# Substitutions in a minibinder against a Vibrio kinase-domain protein

The target is a phosphoribulokinase/uridine kinase domain-containing protein from Vibrio. Its binding site spans helices, strands and loops, mixing small hydrophobic patches with charged side chains.

Target sequence, possibly one domain of the protein: MYSDGDKELDEMNHAIIRTICEQAKRSRDVILVGISGAPGAGKSTLALALVDQLNHEHAISAQYCPMDGYHFTNQQLHEKQLTKHKGRIDTFDAQSMKKDIDRLRSEEKPFYWPTYSRELHNPIKEGVEIRRETRVFIVEGNYIFFNEGEWRRIRDALDLKIFIEVPRDILKKRLIERHLVGGKSEQEAQNKVNKTDLPNASLISSSSSAADIVIDPLGKVLVQQGDK

Starting minibinder, 82 residues: MSPFLRELFREMRERTRGNERAREMVARLEERVARLGGLEAHELLASYLIFLADEFFGDPPLIRFFFSIYKRVRRAIRRMRQ

Co-folded model of the target and the binder:
């Protein structure tokens, strides 16, 4: 006998996958799917789940394209006097990311999408190879739905936009626990969350109005907004 | 800690033994989860697995492994809430 929990876990991914598959049937063009949400919302988990399902269950070639590799290098942050603000929207190279978003739709493949190394605390330029045959790119990042500068151009280039909405009290608890496991004291964790993480999360959540689909952290669809 | 959670951590320790940073983060997580009981322990584990996926961004097989653990914990949480 199947448990109800197993059914709920599969239903959201199936709805998103169905939408992607329908778009893939209508055109041979590359499909850019954006996933955004605050830190701790589960963006990378959802993104990888969709990539795996498309490749293995639907025979649609898909790749994961995260924003984190477009973080300015530590040297660049130092030169810009932004080292202590690492993680803020202005510490990411949106211009380079927009250029590479354009490459995803072009014949300029293969090329490398950068990734971020937590070990090195820096991006790796030759992170993952973007393959010529890939049909669906899952672009994931905190700021990719923003209505400013190059972020707006990135946002407008995406074909399907999914935002993961997490209630503030749940997000606060998750962020505090992350810092505690990472070795911060209770006071240090509270300070980091209150002074940095939650203000940033509020800024990111303001961009959810750009999303086509808003889901909760368990993947259940909360709002399916009309075409824009 | 329950037999279910002990098995999950055994799998995580084995999967991460070749990655010192991952091994250390799993060990710290296990220590904190062991201090908790029931639903609270499962909720901490599920929420931290989300951050582990972010932390090991450049290693998709490891991220997929953590995601597989996350799904199992989510199912357990739902059953505990019913």
């Amino acid at each position: 006998m199947y448990s109800d929990g197993d059914k709920e876990l599969d239903e959201m991914n199936h709805a998103i996958i169905r939408t992607i598959c329908e778009q893939a049937k209508r055109s041979r063009d590359v499909i850019l799917v954006g996933i955004s949400g605050a830190p701790g919302a589960g963006k990378s988990t959802l993104a990888l789940a969709l990539v795996d399902q498309l490749n293995h269950e639907h025979a649609i070639s898909a790749q994961y394209c995260p924003m984190d590799g477009y973080h300015f290098t530590n040297q660049q942050l130092h030169e810009k006097q932004l080292t202590k603000h690492k993680g803020r929207i202005d510490t990411f190279d949106a211009q380079s990311m927009k250029k590479d978003i354009d490459r995803l739709r072009s014949e300029e493949k293969p090329f490398y999408w950068p990734t971020y190394s937590r070990e090195l605390h820096n991006p790796i330029k030759e992170g993952v190879e973007i393959r010529r045959e890939t049909r669906v790119f899952i672009v994931e990042g905190n700021y990719i739905f923003f209505n400013e500068g190059e972020w707006r151009r990135i946002r407008d280039a995406l074909d399907l936009k999914i935002f993961i909405e997490v209630p503030r009290d749940i997000l606060k608890k998750r962020l505090i626990e992350r810092h505690l496991v990472g070795g911060k004291s209770e006071q240090e964790a509270q300070n980091k969350v209150n002074k940095t993480d939650l203000p940033n999360a509020s800024l990111i959540s303001s961009s959810s109005s750009a999303a086509d689909i808003v889901i909760d952290p368990l993947g259940k669809v909360l709002v399916q907004q009309g075409d824009k | 800690m329950s037999p279910f959670l002990r098995e999950l951590f055994r799998e995580m320790r084995e999967r991460t033994r070749g990655n010192e940073r991952a091994r250390e983060m799993v060990a710290r997580l296990e220590e904190r989860v062991a201090r908790l009981g029931g639903l609270e322990a499962h909720e901490l584990l599920a929420s931290y697995l989300i951050f582990l996926a972010d932390e090991f961004f450049g290693d998709p097989p490891l991220i997929r492994f953590f995601f597989s653990i996350y799904k199992r914990v989510r199912r357990a949480i739902r059953r505990m809430r019913q």

On the target, one helical stretch presents Ser44, Thr45, Leu48, Ala49 and Asp52, and another presents Arg174, Glu177, Arg178 and Val181. Strands and loops add Tyr64, Asp68, Arg118 and Glu140. The binder faces these with its second, third and fourth helices and a connecting loop.

Every structure and binding outcome here comes from computation rather than experiment. Each variant is compared with its parent, the best design up to that point.

## M25W+F51Y

If M25W+F51Y is applied to the binder, predicted binding goes down. In the parent, binder Met25 on helix 2 only grazes target Val181, while binder Phe51 on helix 3 rests against target Gly40, Arg174, Leu175 and Arg178. Both substitutions add bulk, which might crowd the interface. However, the variant cannot be placed reliably on the target, so its contacts offer no explanation. The starting design remains the parent.

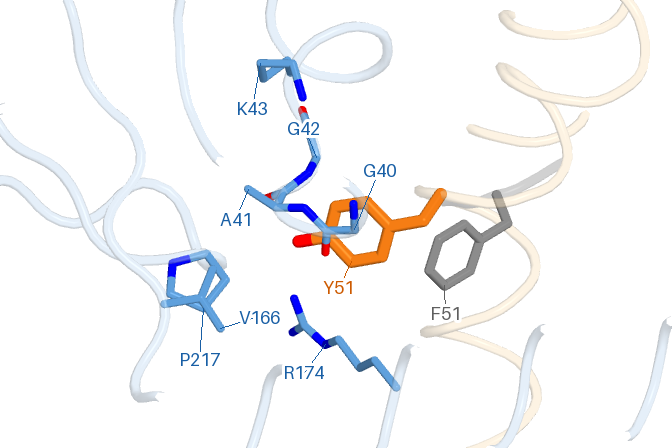
F51Y laid onto the parent's pose near target Gly40 and Arg174, with the old side chain gray, the new one orange and target residues blue. Only one of the repeated predictions is pictured each time, with dashes for its possible hydrogen bonds; the text goes by what most predictions agree on, which may be fewer bonds.

## A53I+F57K

Once A53I+F57K is introduced, the design becomes a far tighter binder in the prediction. Binder Ala53 on helix 3 hardly reaches target Ser44 and Thr45, whereas the larger isoleucine sits against both. In the binder's loop, Phe57 lies against target Tyr64, Pro66, Thr115 and Tyr116. Lysine keeps the Tyr64 and Pro66 contacts and forms salt bridges with target Asp68 and Glu140.

Lysine plausibly suits this spot because its hydrocarbon stem can lie along rings while its positive tip reaches acidic groups. Binder Asp54 also ends up near the like-charged target Glu140, apparently a tolerable cost. Neither substitution can take the credit alone, and both are carried forward.

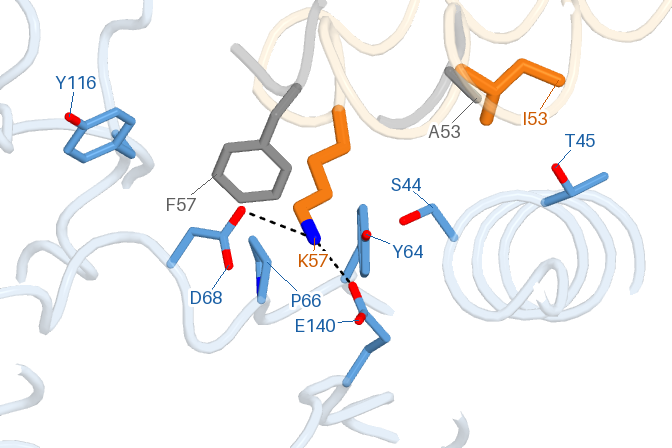
A53I+F57K with target Ser44, Thr45, Tyr64, Asp68 and Glu140.

## I63F

I63F leaves predicted affinity for the target about as it is. Binder Ile63 on helix 4 touches target Leu48. Phenylalanine keeps that contact and reaches target Tyr64, but binder Lys57 loses touch with target Pro66. The gain and loss may offset each other, and the parent keeps isoleucine.

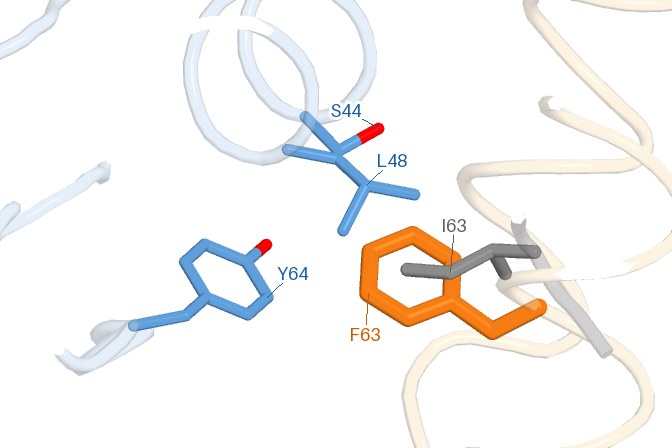
I63F beside target Ser44, Leu48 and Tyr64.

## I63K

If I63K is made, the binder is expected to bind the target worse. Lysine meets target Leu48 as isoleucine does, and binder Arg78 even gains a contact with target Leu9, so contacts alone do not explain the decline. One likely cost is placing a charge against a hydrophobic side chain without a salt bridge to compensate. The substitution is dropped.

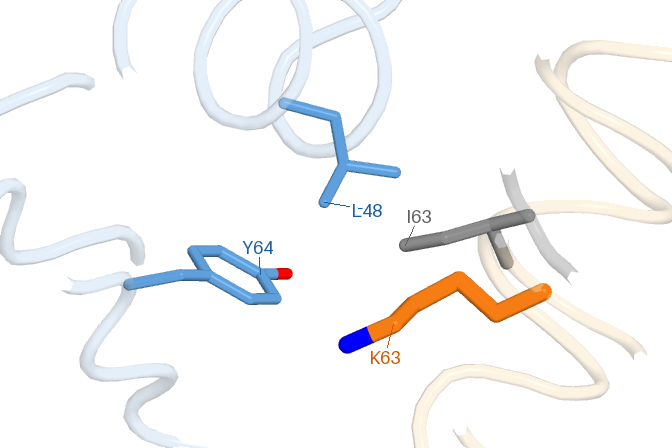
I63K beside target Leu48 and Tyr64.

## F51Y+R75A

After F51Y+R75A, the computed affinity is about the same. At binder position 51, tyrosine retains target Arg178 but gives up Gly40, Arg174 and Leu175. On helix 4, binder Arg75 forms a salt bridge with target Asp6, which alanine exchanges for a contact with target Asp4. The lost interactions seem dispensable, although one substitution could be masking the other. Neither is kept.

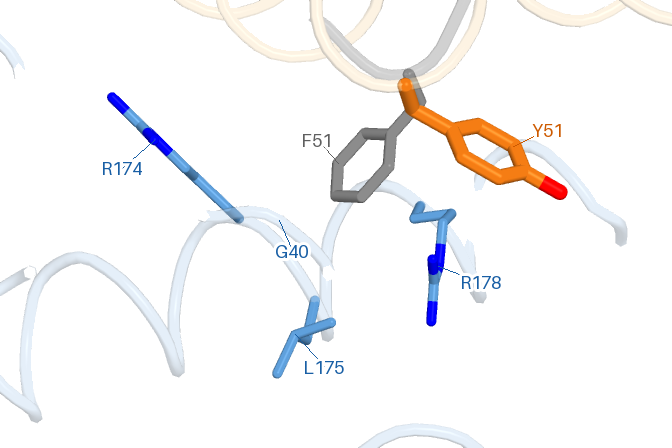
F51Y from the F51Y+R75A variant, with target Gly40, Arg174, Leu175 and Arg178.

## F51Y

For F51Y alone, we'd expect binding on par with the parent's. Binder Tyr51 again keeps only target Arg178 from among phenylalanine's partners, suggesting that either ring serves here and that R75A has little effect. It also casts suspicion on M25W in the first variant, though that comparison involves a different parent. Phenylalanine stays.

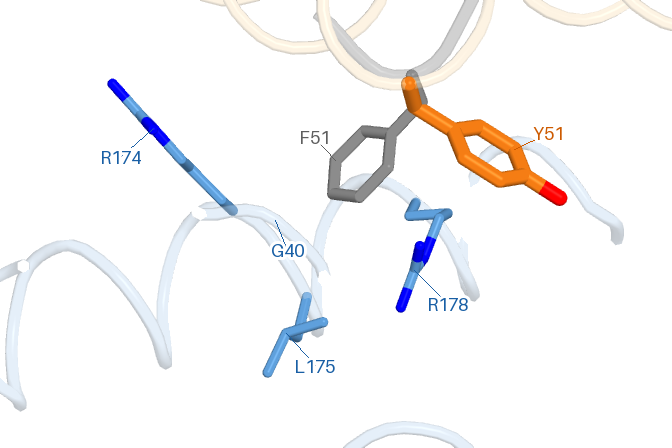
F51Y alone, with target Gly40, Arg174, Leu175 and Arg178.

## R32I+R74Y

If R32I+R74Y is applied, modelled binding goes down. Binder Arg32 on helix 2 lies across target Leu180 and Val181, and the shorter isoleucine reaches only Val181. Binder Arg74 on helix 4 has no consistent partner, whereas tyrosine meets target Leu9, Met12 and Leu218.

Elsewhere, binder Phe51 loses target Leu175, and binder Lys57 no longer nestles against target Pro66 and Asp68. The new hydrophobic contacts may come at the expense of the existing fit, but the two substitutions cannot be judged separately here. The parent is unchanged.

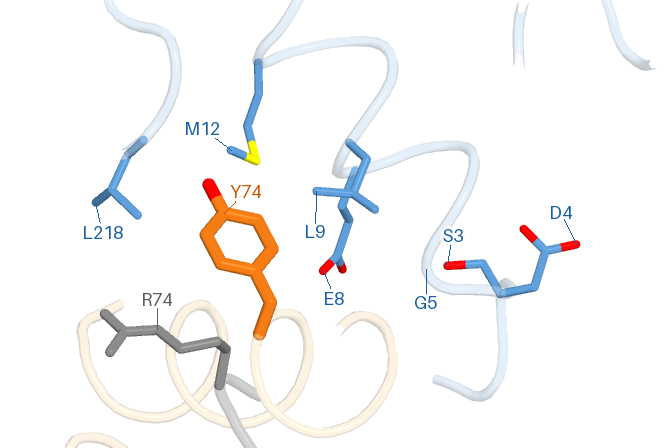
R74Y with target residues including Leu9, Met12 and Leu218.

## S47L

Once S47L is introduced, the design is predicted to bind far more tightly. In the parent, binder Ser47 on helix 3 only brushes target Arg174, while leucine settles against it. Arginine has a hydrocarbon stem beneath its charged tip, which probably makes a good surface for leucine.

The neighbors adjust too. Binder Tyr48 gains packing and a hydrogen bond with target Glu177, and binder Ile50 meets target Thr45. Meanwhile, binder Arg32 releases target Leu180, and binder Phe51 releases target Gly40 and Leu175. Some of the benefit may therefore come from a better seating of the helix. S47L is carried forward.

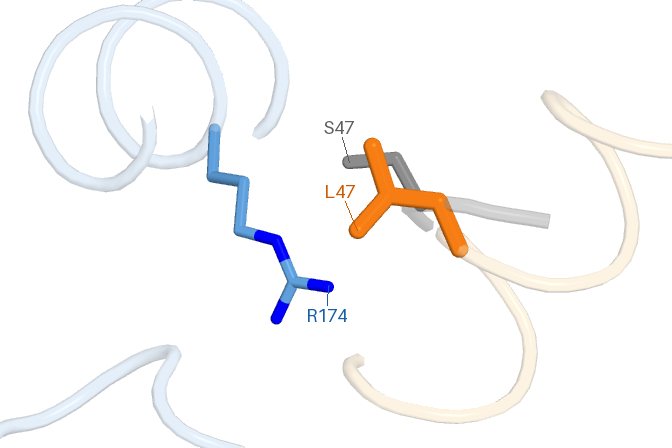
S47L beside target Arg174.

## E20S

E20S leaves predicted affinity essentially as it is. Neither glutamate nor serine at this position on binder helix 2 makes a lasting contact with the target, which fits the flat result. The parent keeps glutamate.

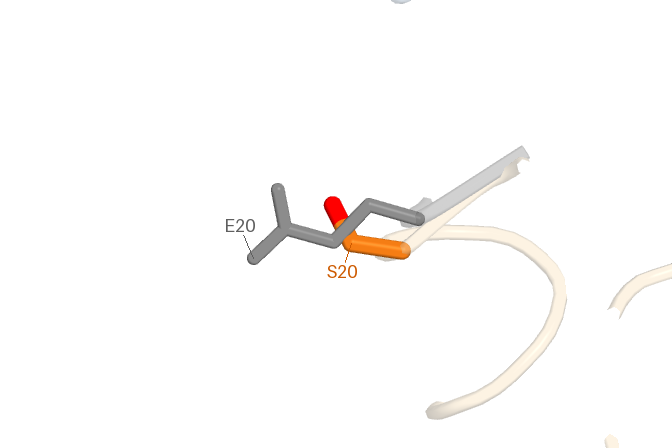
E20S, with no target residue near enough to be drawn.

## F67L

If F67L is made, the binder is expected to bind far worse. Binder Phe67 on helix 4 covers target Leu48, Ala49 and Asp52, while leucine reaches only Leu48 and Ala49. The binder shifts on the target: its Ile53 leaves target Ser44 and Leu48, and its Arg28 no longer rests on target Val181.

In the new position, binder Leu47 touches target Glu177 and binder Asp54 forms a salt bridge with target Arg118, but binder Lys57 also approaches that positive charge. Hydrophobic character alone seems insufficient at position 67, where the broad ring may hold the binder in register. Phenylalanine stays.

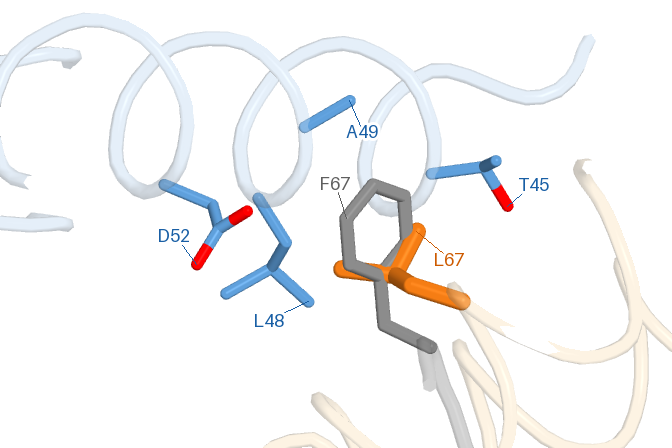
F67L with target Thr45, Leu48, Ala49 and Asp52.

## G58N+K71I

After G58N+K71I, the predicted affinity is far lower. Binder Gly58, in the loop, skims target Thr115 and Tyr116, and asparagine adds a hydrogen bond to the Tyr116 backbone. On helix 4, binder Lys71 forms a salt bridge with target Asp52, which isoleucine trades for contact with target Leu9.

The binder moves again. Its Phe51, Phe67 and Arg74 gain target Gly40, Leu9 and Leu218, respectively, while its Ile53 loses target Ser44 and Leu48. The cause could be the missing salt bridge, the loss of glycine's backbone freedom, or both. Neither substitution is kept.

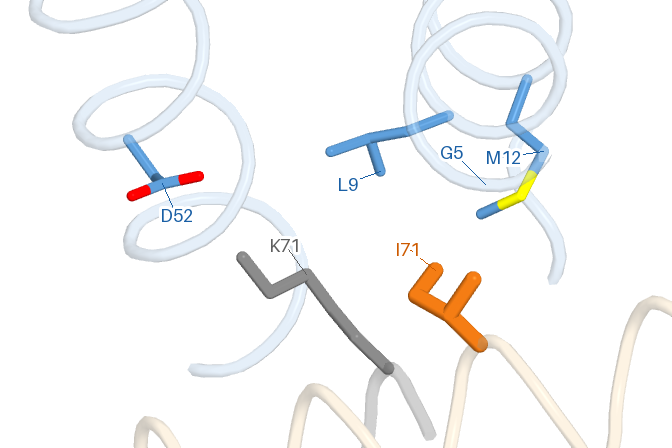
K71I with target Gly5, Leu9, Met12 and Asp52.

## Y48F+I50V

For Y48F+I50V, we'd expect binding on par with the parent's. Binder Tyr48 on helix 3 hydrogen-bonds to the side chain and backbone of target Glu177. Phenylalanine cannot make those bonds but still lies against target Glu177 and Val181. At binder position 50, the smaller valine keeps isoleucine's contact with target Thr45. The preserved packing may be why little changes. The parent stands.

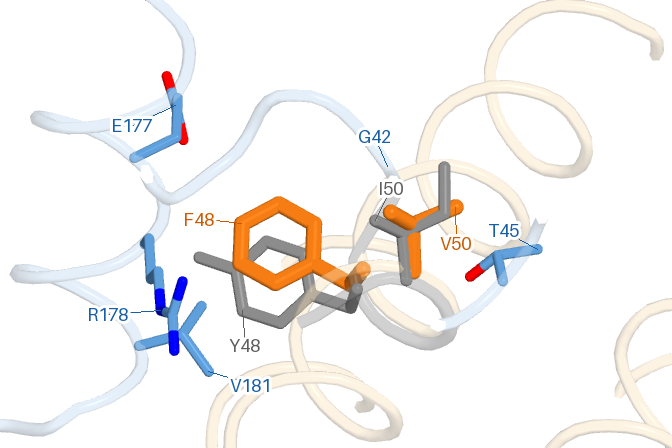
Y48F+I50V with target Thr45, Glu177, Arg178 and Val181.

## E55P+R78E

If E55P+R78E is applied, predicted binding falls sharply. Binder Glu55, near the end of helix 3, forms salt bridges with target Arg118 and Arg178. It also rests against Arg118 and hydrogen-bonds to it through its own backbone. Binder Arg78 on helix 4 scarcely reaches target Asp6.

The variant has no dependable modelled placement, so any explanation is tentative. Proline removes the negative charge and can distort a helix, while the new glutamate may be repelled by the target's acidic N-terminal region. Both are dropped.

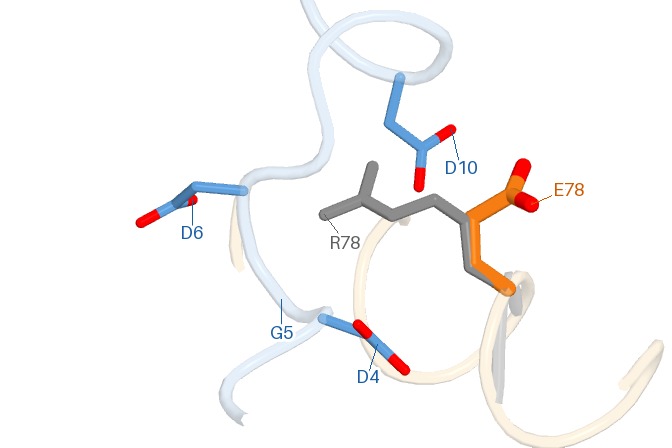
R78E laid onto the parent's pose, near target Asp4, Asp6 and Asp10.

## Y48F

Once Y48F is introduced alone, the modelled binder is neither appreciably tighter nor weaker. The hydrogen bonds to target Glu177 disappear again, while the ring stays against target Glu177 and Val181. The hydroxyl appears to add little, perhaps because its bonds merely replace ones to water. The parent keeps tyrosine.

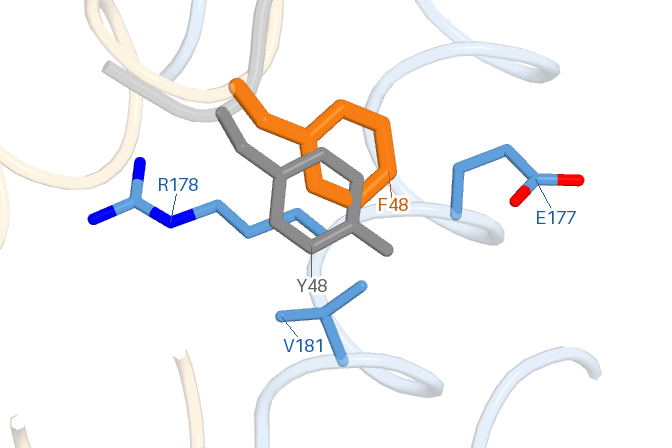
Y48F with target Glu177, Arg178 and Val181.

## I50Y+I63F

I50Y+I63F greatly weakens predicted affinity. At binder position 50, tyrosine keeps isoleucine's contact with target Thr45, reaches target Ala41 and Gly42, and hydrogen-bonds to their backbones and to target Arg174. Binder Phe63 touches target Leu48 and Tyr64, just as isoleucine does in this parent. Yet binder Ile53 loses target Ser44 and Leu48.

Because I63F alone is neutral in an earlier parent, the bulky tyrosine is the likelier cause, perhaps propping helix 3 away from the target. I50Y is not tested alone, so this remains an inference. Neither substitution is carried forward.

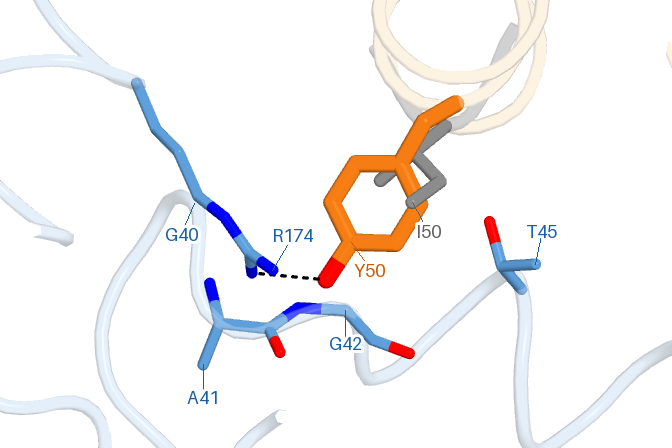
I50Y with target Ala41, Gly42, Thr45 and Arg174.

## R32L

If R32L is made, the binder is predicted to bind worse. In this parent, binder Arg32 forms a salt bridge with target Glu177, whereas leucine makes only glancing contact with target Val181. Together with the decline for R32I+R74Y, this suggests that shorter hydrophobic side chains lack the reach or charge that suits this position. Arginine stays.

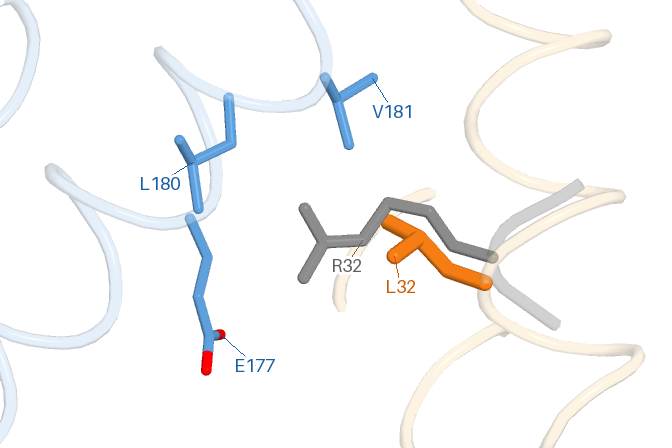
R32L with target Glu177, Leu180 and Val181.

## The final design and what the target wants

The best design in the series carries S47L+A53I+F57K. It is predicted to bind far better than the starting design, and its interface is modelled with confidence.

Final sequence: MSPFLRELFREMRERTRGNERAREMVARLEERVARLGGLEAHELLALYLIFLIDEFKGDPPLIRFFFSIYKRVRRAIRRMRQ

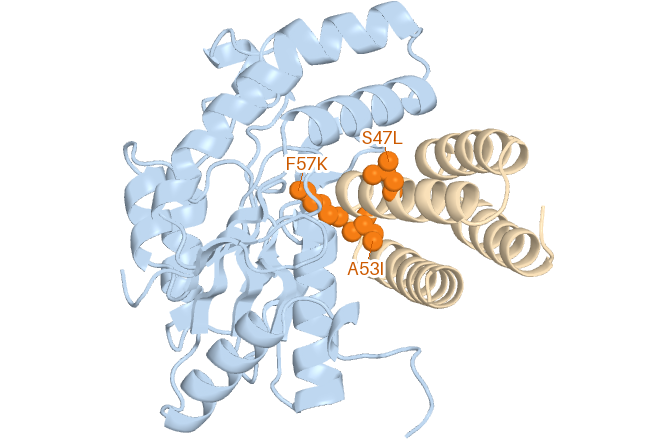
The whole final complex, with the target pale blue, the binder pale orange and the S47L, A53I and F57K side chains as orange spheres.

The predictions favor a close hydrophobic fit along binder helices 3 and 4. The clearest cases are binder Leu47 against target Arg174 and the ring of binder Phe67 over target Leu48, Ala49 and Asp52. Binder Ile53 and Lys57 are favored as a pair, the first against target Ser44, Thr45 and Leu48, the second bridging to target Asp68 and Glu140. Binder positions 48 and 51 accept phenylalanine or tyrosine, and position 63 accepts isoleucine or phenylalanine.

Around this core, the predictions favor complementary charges, notably binder Arg32 facing target Glu177. Binder Glu55, by target Arg118 and Arg178, and binder Lys71, by target Asp52, also seem worth keeping, though that evidence comes from paired substitutions.

They disfavor lysine at binder position 63 and leucine at 32 or 67, and less certainly tryptophan at 25, tyrosine at 50 and proline at 55. Several of the largest predicted losses coincide with binder Ile53 leaving target Ser44 and Leu48, so new contacts are unlikely to help if they unseat that packing.